The target is a DUF3263 domain-containing protein from an unclassified Streptomyces, possibly a single domain of it.

Target sequence: MEITELSERDRAVLDIAGRTFTGPGPRERVIRERLGLSPTAYFQLLNALLDDPRAVSYAPGTVNRLRRERERLRDER

Starting antibody Fv, numbered sequentially along each chain: VH: EVQLVESGGGLVQPGGSLRLSCAASGFTVSVYDIHWVRQAPGKGLEWVAKISTVGGKTYYADSVKGRFTISADTSKNTAYLQMNSLRAEDTAVYYCSRPNLLNLGKDRDYWGQGTLVTVSS VL: DIQMTQSPSSLSASVGDRVTITCRASQDINDILAWYQQKPGKAPKLLIYSASNLQSGVPSRFSGSRSGTDFTLTISSLQPEDFATYYCQQYNYNGPFTFGQGTKVEIK

Predicted complex (target, then binder):
């Protein structure tokens, strides 16, 4: 069965990724308190979402920016 | 349109069991967190349980932990609350809800109309 | 567990009055607080999320604010349809979600 809609959690993961934070601490607090995730689990979910076409449909600016950053870091390796 | 319809409430003796159903329409139940919230007659709201969107992780209030089990059946688009070892203090109207707490501002909260559970000897 | 102490438990006011309801959290919950309205015989309805954000479709006379662990719901000009009981709820993912005990608003 095809699920055409991102889950509530996946949308929240992308919403947080689109926000600006003053540093890692404030971001990690929001991730823990709002989603109940460790930073490691959060970024694993986020990285998987960058390859999901539904994520581009939901948050194109955030996803395209993060895809470019991921490609830049891969090329620098 | 999004709807949630609870069923399965009724009169039960202390120590008994009931299973509540929350039939969802207008959305896929496995895509959202589903909560149970109860309200004793003339009293305030008390959060009871939730089932999380991915992985089916379940969370319970301390007052019901070990006695209640929340679950979902995607093929029937329905969430359940299995209530065992019922006590008089479990008497309440039970609401199921899609409160959208992780994604507020994008979608509204949805609630059923509630089902009454009366635990009486 | 995080306790939410809501006050007053009831109040009576006239149409047009400014009404203020408060909740105090027993510990820092950041802005992870919601306000709900419940009318007799009905399920609750979300009014305010993230302490101060108005839910879509909610009249602008409702507002929320935060000062530390103190949270306030304000109705700037009370209307007859605002007769209801109001609840705050903290919704930190990792704890039990807890409600205040409620404030019944009666219209004179």
């Amino acid at each position: 069965m095809e699920i055409t809609e991102l889950s509530e959690r996946d949308r929240a993961v992308l919403d947080i990724a689109g926000r600006t934070f003053t540093g890692p601490g404030p971001r990690e607090r929001v991730i823990r308190e709002r989603l109940g995730l460790s930073p490691t689990a959060y970024f694993q979910l986020l990285n998987a979402l960058l390859d999901d076409p539904r994520a581009v449909s939901y948050a194109p600016g955030t996803v395209n920016r993060l895809r470019r950053e991921r490609e830049r870091l891969r090329d620098e390796r | 349109e999004v709807q949630l319809v609870e069923s399965g409430g009724g009169l039960v003796q202390p120590g008994g069991s009931l299973r509540l159903s929350c039939a969802a329409s207008g959305f896929t139940v496995s895509v959202y967190d589903i909560h149970w919230v109860r309200q004793a007659p003339g009293k305030g709201l008390e959060w009871v349980a939730k089932i999380s969107t991915v992985g089916g992780k379940t969370y319970y209030a301390d007052s019901v932990k070990g006695r209640f089990t929340i679950s979902a059946d995607t093929s029937k688009n329905t969430a359940y609350l299995q209530m065992n070892s019922l006590r008089a203090e479990d008497t309440a109207v039970y609401y199921c809800s899609r409160p959208n707490l992780l994604n507020l501002g994008k979608d509204r909260d949805y609630w059923g109309q509630g089902t009454l559970v009366t635990v009486s000897s | 567990d995080i306790q939410m102490t809501q006050s007053p438990s009831s109040l009576s006011a006239s149409v047009g009055d400014r009404v203020t309801i408060t909740c105090r959290a027993s510990q820092d919950i950041n802005d992870i607080l919601a306000w709900y309205q419940q009318k007799p015989g009905k399920a609750p309805k979300l009014l305010i999320y993230s302490a101060s954000n108005l839910q879509s479709g909610v009249p602008s006379r409702f507002s929320g604010s935060r000062s530390g662990t103190d949270f306030t719901l304000t109705i700037s000009s009370l209307q007859p349809e605002d007769f209801a009981t109001y609840y705050c709820q903290q919704y930190n993912y990792n704890g039990p979600f807890t409600f205040g005990q409620g404030t019944k608003v009666e219209i004179k």

All structures and binding effects described here are inferred by computation rather than observed.

## Light D31G

Following light D31G, the binder is predicted to bind much less tightly. Light Asp31, in CDR-L1, forms a salt bridge with Arg34 on a target helix. Glycine has no side chain to pair with the arginine, and the mutant has no reliable modelled pose. The charge pair may be an important anchor, so the starting sequence remains the working design.

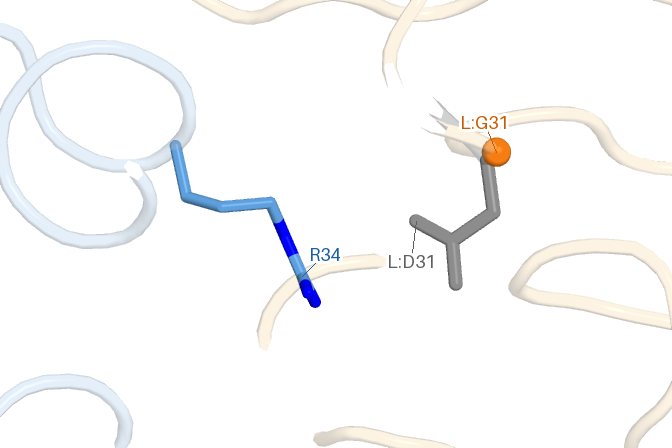
Light D31G beside target Arg34, with the old side chain in gray, the new in orange and target residues in blue. These views use one predicted model apiece and draw its polar contacts as dashes; the text follows the consensus of the predictions, so the two can differ.

## Light I32L

Bearing light I32L, the binder is expected to bind far less strongly. Light Ile32 rests against target Glu33 and Arg34, whereas leucine reaches only Arg34. Light Asn94 also loses its hydrogen bond to the backbone of target Arg32. Since the two side chains differ chiefly in where they branch, this site appears sensitive to shape, and isoleucine stays.

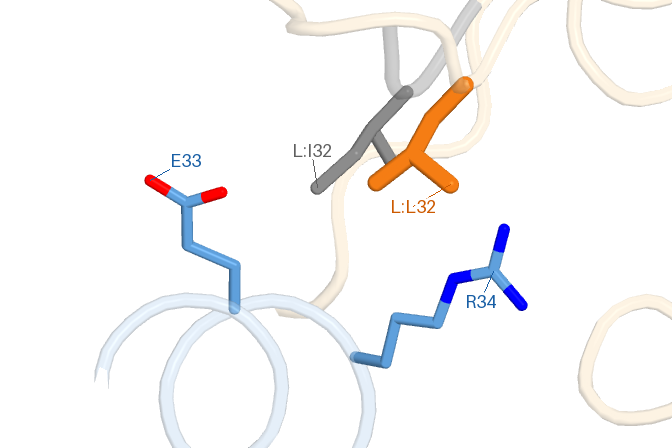
Light I32L with target Glu33 and Arg34.

## Heavy V31P

With heavy V31P, predicted affinity falls sharply. Heavy Val31, in CDR-H1, lies against Glu5 and Ser7 in a target loop, and its backbone hydrogen-bonds to that of target Glu8. Proline restricts the main chain and lacks an amide hydrogen, either of which could disturb this close approach. The mutant cannot be placed with confidence and is discarded.

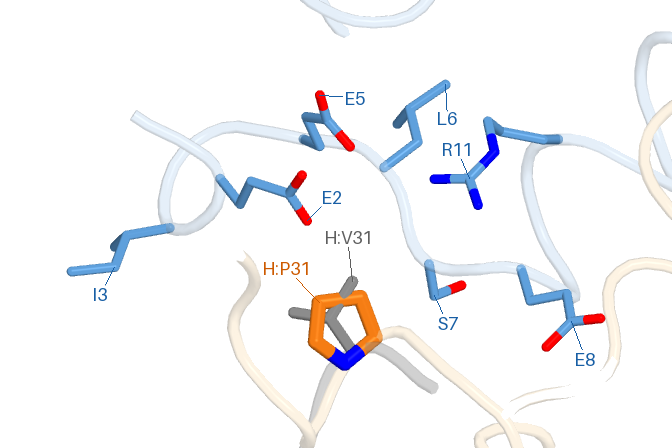
Heavy V31P with the target's N-terminal stretch, including Glu5, Ser7 and Glu8.

## Heavy D33H

Heavy D33H, placed in the working design, seems strongly unfavorable to predicted binding. Heavy Asp33 touches target Glu8 and shares a hydrogen bond with it involving the backbone, despite their like charges. Histidine would relieve the repulsion, yet no dependable pose emerges. Its ring may fit poorly where the short aspartate sits, and the edit is dropped.

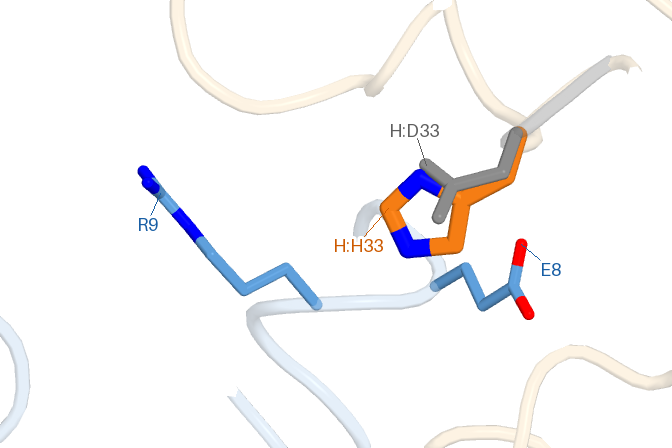
Heavy D33H, overlaid on the earlier design's pose, with target Glu8 and Arg9.

## Light D31L

If light D31L is applied, computed binding drops steeply. Leucine is of broadly similar size to aspartate but cannot form the salt bridge with target Arg34, and the mutant's placement is uncertain. Taken with the glycine result, this suggests that filling the space is no substitute for the charge. Light Asp31 is retained.

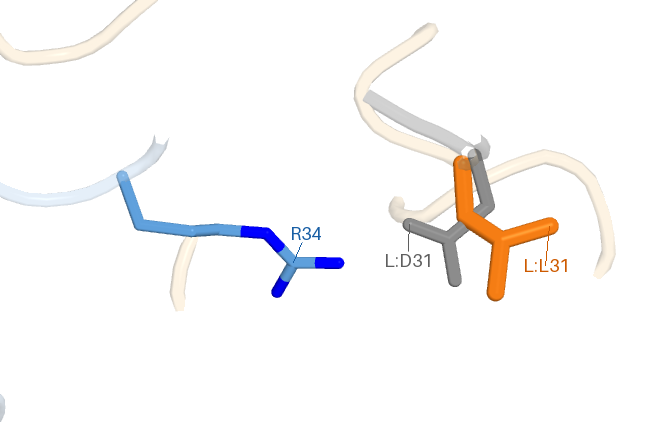
Light D31L, overlaid on the earlier design's pose, with target Arg34.

## Heavy N100F

For heavy N100F, the prediction is much poorer binding. Heavy Asn100, in CDR-H3, only grazes target Glu8, so lost contact hardly explains why the mutant lacks a credible pose. The phenyl ring may instead crowd the loop, whose next two residues both hydrogen-bond to Glu8. The working design is unchanged.

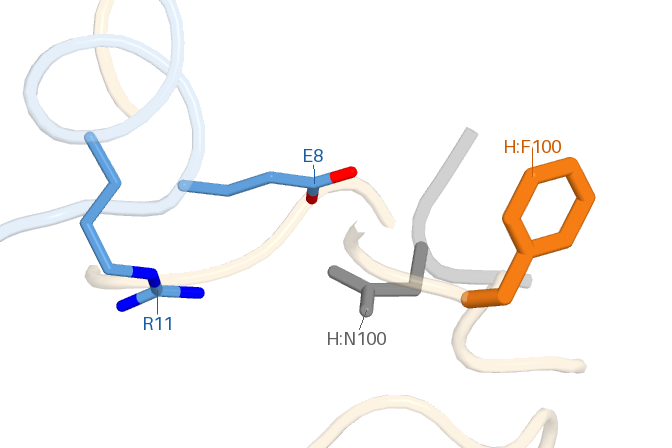
Heavy N100F, overlaid on the earlier design's pose, with target Glu8 and Arg11.

## Heavy Y32E

After heavy Y32E, the binder is expected to hold the target far less tightly. Heavy Tyr32 hydrogen-bonds to target Glu5 and lies against Glu8 and Arg11. Glutamate removes the aromatic surface and brings a negative charge toward two acidic residues, which plausibly outweighs any attraction to the arginine. No trustworthy pose results, and tyrosine is kept.

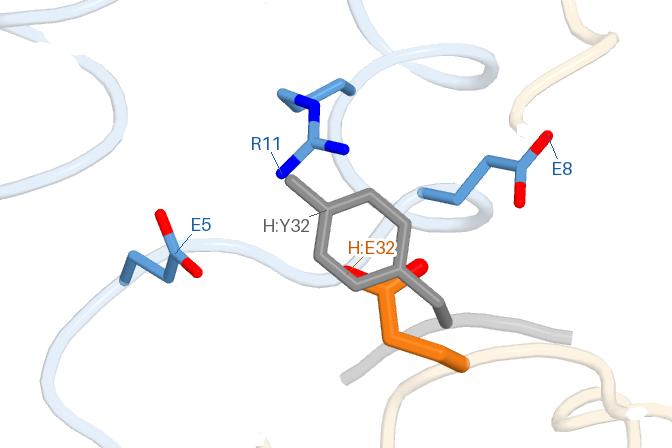
Heavy Y32E with target Glu5, Glu8 and Arg11.

## Light D28E

Carrying light D28E, the binder is predicted to bind less strongly. Light Asp28, in CDR-L1, forms a salt bridge with target Arg29. Glutamate has the same charge but makes no persistent contact, and the bond from light Asn94 to the backbone of target Arg32 disappears. The longer, more flexible side chain probably positions its carboxylate less well, so aspartate remains.

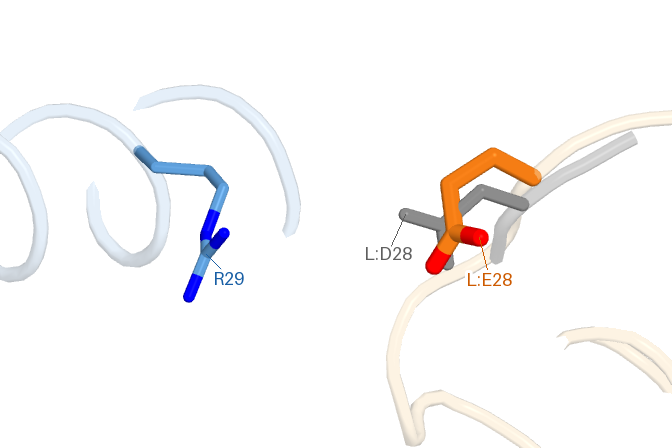
Light D28E with target Arg29.

## Light N92R

In the event of light N92R, predicted affinity increases. Light Asn92, in CDR-L3, simply leans on target Glu33; arginine keeps that contact and adds a salt bridge, the likely source of the gain. Its neighbors also adjust. Light Tyr93 shifts from target Arg34, Leu35 and Gly36 to Arg32 and Glu33, while light Asn94 gains a hydrogen bond to the backbone of Gly36. This mutant becomes the working design.

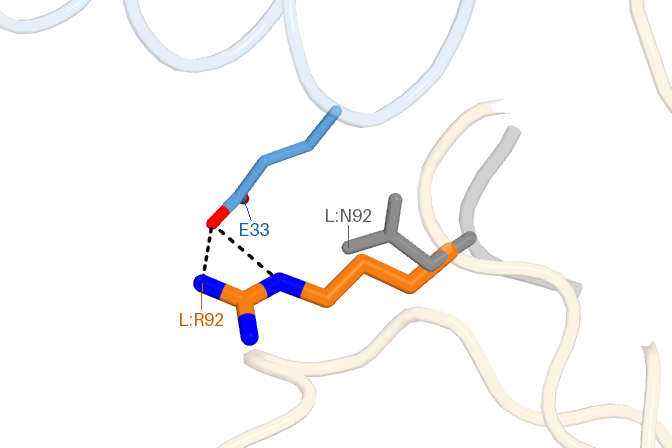
Light N92R with target Glu33.

## Heavy L102D

Heavy L102D appears highly unfavorable to modelled binding. Heavy Leu102, in CDR-H3, makes a backbone hydrogen bond with target Glu8 and nestles against Glu8, Arg9 and Leu35, spanning two helical segments. Aspartate would put a charge against a leucine and beside a glutamate, a cost that Arg9 apparently cannot offset. The mutant has no well-defined pose and is set aside.

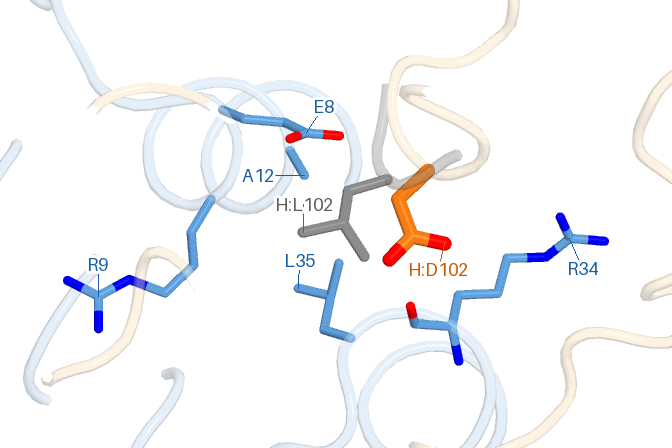
Heavy L102D, overlaid on the earlier design's pose, with target Glu8, Arg9, Ala12, Arg34 and Leu35.

## Heavy V31R

If heavy V31R is introduced, computed binding goes up. Like valine, arginine touches target Ser7 and keeps the main-chain bond with Glu8, but it exchanges simple contact with Glu5 for a hydrogen bond to that residue's backbone. This bond may outweigh the nearby like charge of target Arg54. Unlike proline, arginine also leaves the main chain unconstrained. The edit joins light N92R in the working design.

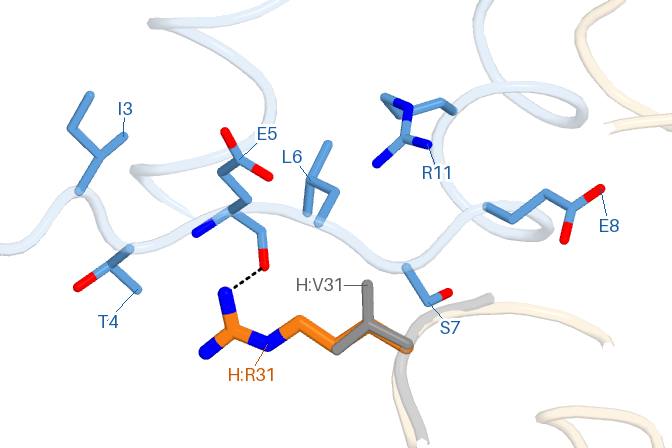
Heavy V31R with target residues Ile3 through Glu8 and Arg11.

## Heavy N103Y

The predicted result of heavy N103Y is far poorer binding. Heavy Asn103, in CDR-H3, touches target Glu8 and hydrogen-bonds to its backbone and to Arg11. Tyrosine instead lies against target Arg11 and Tyr58, hydrogen-bonding to the latter. Heavy Tyr32 gains a bond to Arg11, while light Asn94 loses its bond to target Gly36. The new contacts seem a poor exchange for the compact amide's hold on Glu8 and Arg11, and asparagine stays.

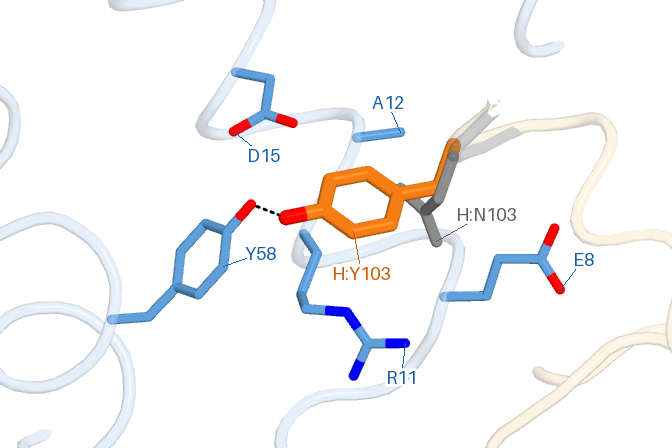
Heavy N103Y with target Glu8, Arg11, Ala12, Asp15 and Tyr58.

## Light D31T

Following light D31T, the binder is predicted to bind much more weakly. Threonine makes no lasting contact in place of the salt bridge to target Arg34. Light Ser50 also loses its hydrogen bond to Arg34, heavy Tyr32 loses contact with target Glu8, and light Asp28 comes near the like-charged target Glu33. A polar replacement thus does not rescue the site, which reinforces the case for keeping the carboxylate of light Asp31.

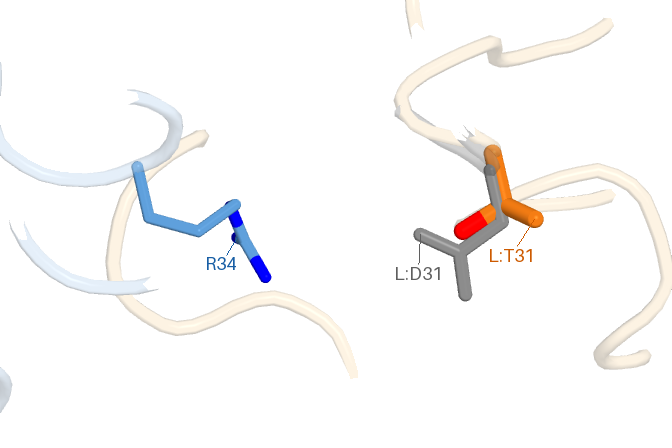
Light D31T with target Arg34.

## Heavy N100H

Bearing heavy N100H, the binder is expected to bind far less strongly. Histidine makes more contact than asparagine, resting on target Glu8 and hydrogen-bonding to Arg11. Heavy Tyr32 also gains a bond to Arg11, but heavy Asn103 loses its own and now touches target Ala12. The ring may disrupt a better arrangement, so added contact need not mean a better design. The edit is not kept.

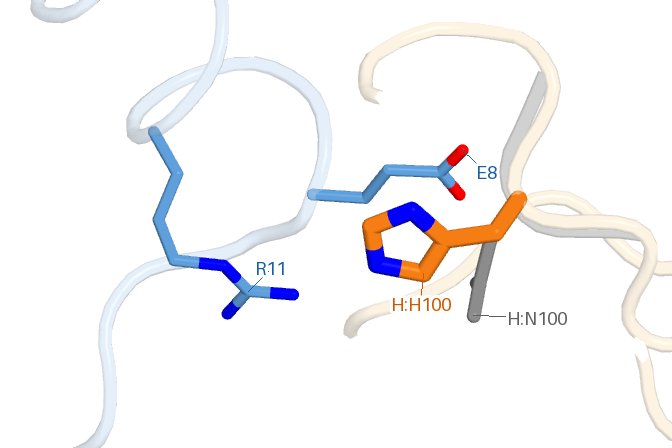
Heavy N100H with target Glu8 and Arg11.

## Heavy V54A

With heavy V54A, predicted affinity stays about the same. Heavy Val54, in CDR-H2, touches target Arg9, and alanine does likewise. The additional carbons of valine therefore seem to contribute little. With no clear gain from the edit, the working design keeps valine.

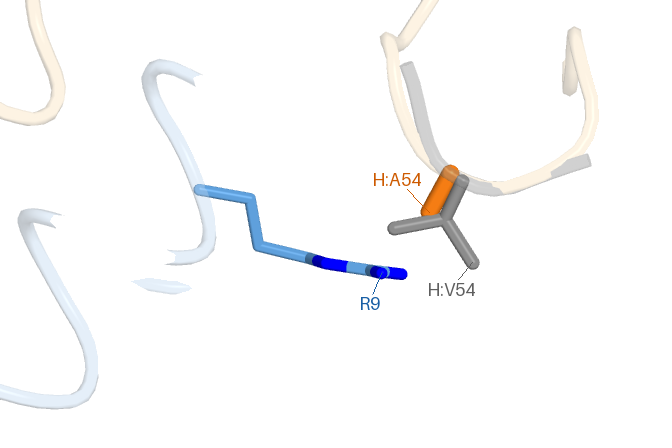
Heavy V54A with target Arg9.

## Heavy N100Y

Heavy N100Y seems strongly unfavorable to computed binding. Tyrosine replaces an asparagine that scarcely reaches target Glu8, and the mutant cannot be positioned reliably. Phenylalanine, histidine and tyrosine differ in polarity but all carry a ring, which points to bulk or shape as the shared problem. Heavy Asn100 is retained.

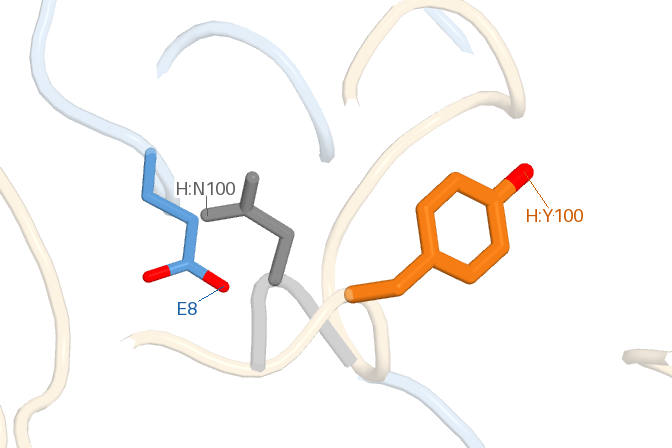
Heavy N100Y, overlaid on the earlier design's pose, with target Glu8.

## Light Y93P

If light Y93P is applied, predicted binding goes down. Light Tyr93 lies against target Arg32 and Glu33 and forms a main-chain hydrogen bond with Glu33. Proline touches the stretch from Glu33 to Gly36 but lacks that bond, and light Arg92 loses its contact and salt bridge with Glu33. The rigid ring probably reshapes CDR-L3 at its neighbor's expense, so tyrosine stays.

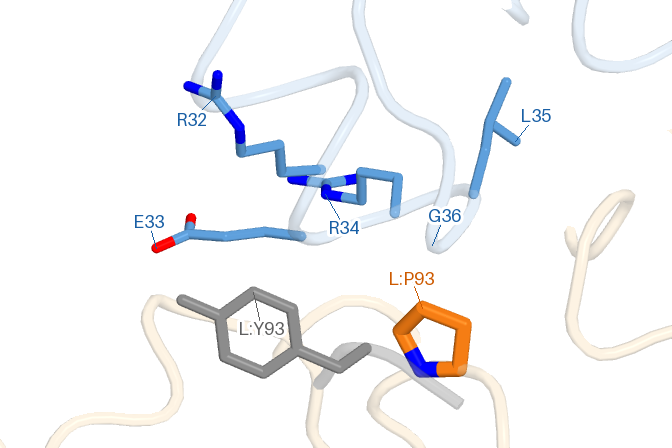
Light Y93P with target Arg32 through Gly36.

## The final design and the target's preferences

The best design carries light N92R and heavy V31R. It has a confidently modelled interface and is predicted to bind better than the starting antibody.

Final sequence: VH: EVQLVESGGGLVQPGGSLRLSCAASGFTVSRYDIHWVRQAPGKGLEWVAKISTVGGKTYYADSVKGRFTISADTSKNTAYLQMNSLRAEDTAVYYCSRPNLLNLGKDRDYWGQGTLVTVSS VL: DIQMTQSPSSLSASVGDRVTITCRASQDINDILAWYQQKPGKAPKLLIYSASNLQSGVPSRFSGSRSGTDFTLTISSLQPEDFATYYCQQYRYNGPFTFGQGTKVEIK

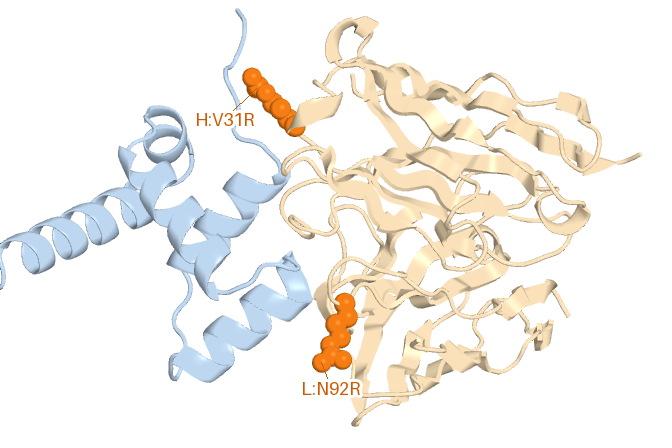
The final complex, with the target in pale blue, the binder in pale orange and side chains that differ from the start as orange spheres.

The predictions favor a binder that engages two patches. The heavy chain surrounds target Glu8 and its neighbors, largely through backbone hydrogen bonds. Here the preferred residues are arginine at heavy 31 to bond with the backbone of target Glu5, aromatic tyrosine at 32, short aspartate at 33, hydrophobic leucine at 102 and compact asparagines at 100 and 103. Heavy 54 accepts valine or alanine. Heavy Lys106 also pairs with target Asp15, though its importance is untested.

The light chain meets the helix bearing target Arg29, Glu33 and Arg34, where the predictions favor complementary charges: aspartate at light 28 for Arg29, aspartate at 31 for Arg34 and arginine at 92 for Glu33. Isoleucine at light 32 and tyrosine at 93 supply close contact alongside these pairs.

The predictions disfavor neutralizing light Asp31, lengthening light Asp28, changing the branching of light Ile32, and placing proline at heavy 31 or light 93. Around target Glu8, they argue against acidic residues at heavy 32 or 102 and against rings at heavy 33, 100 or 103.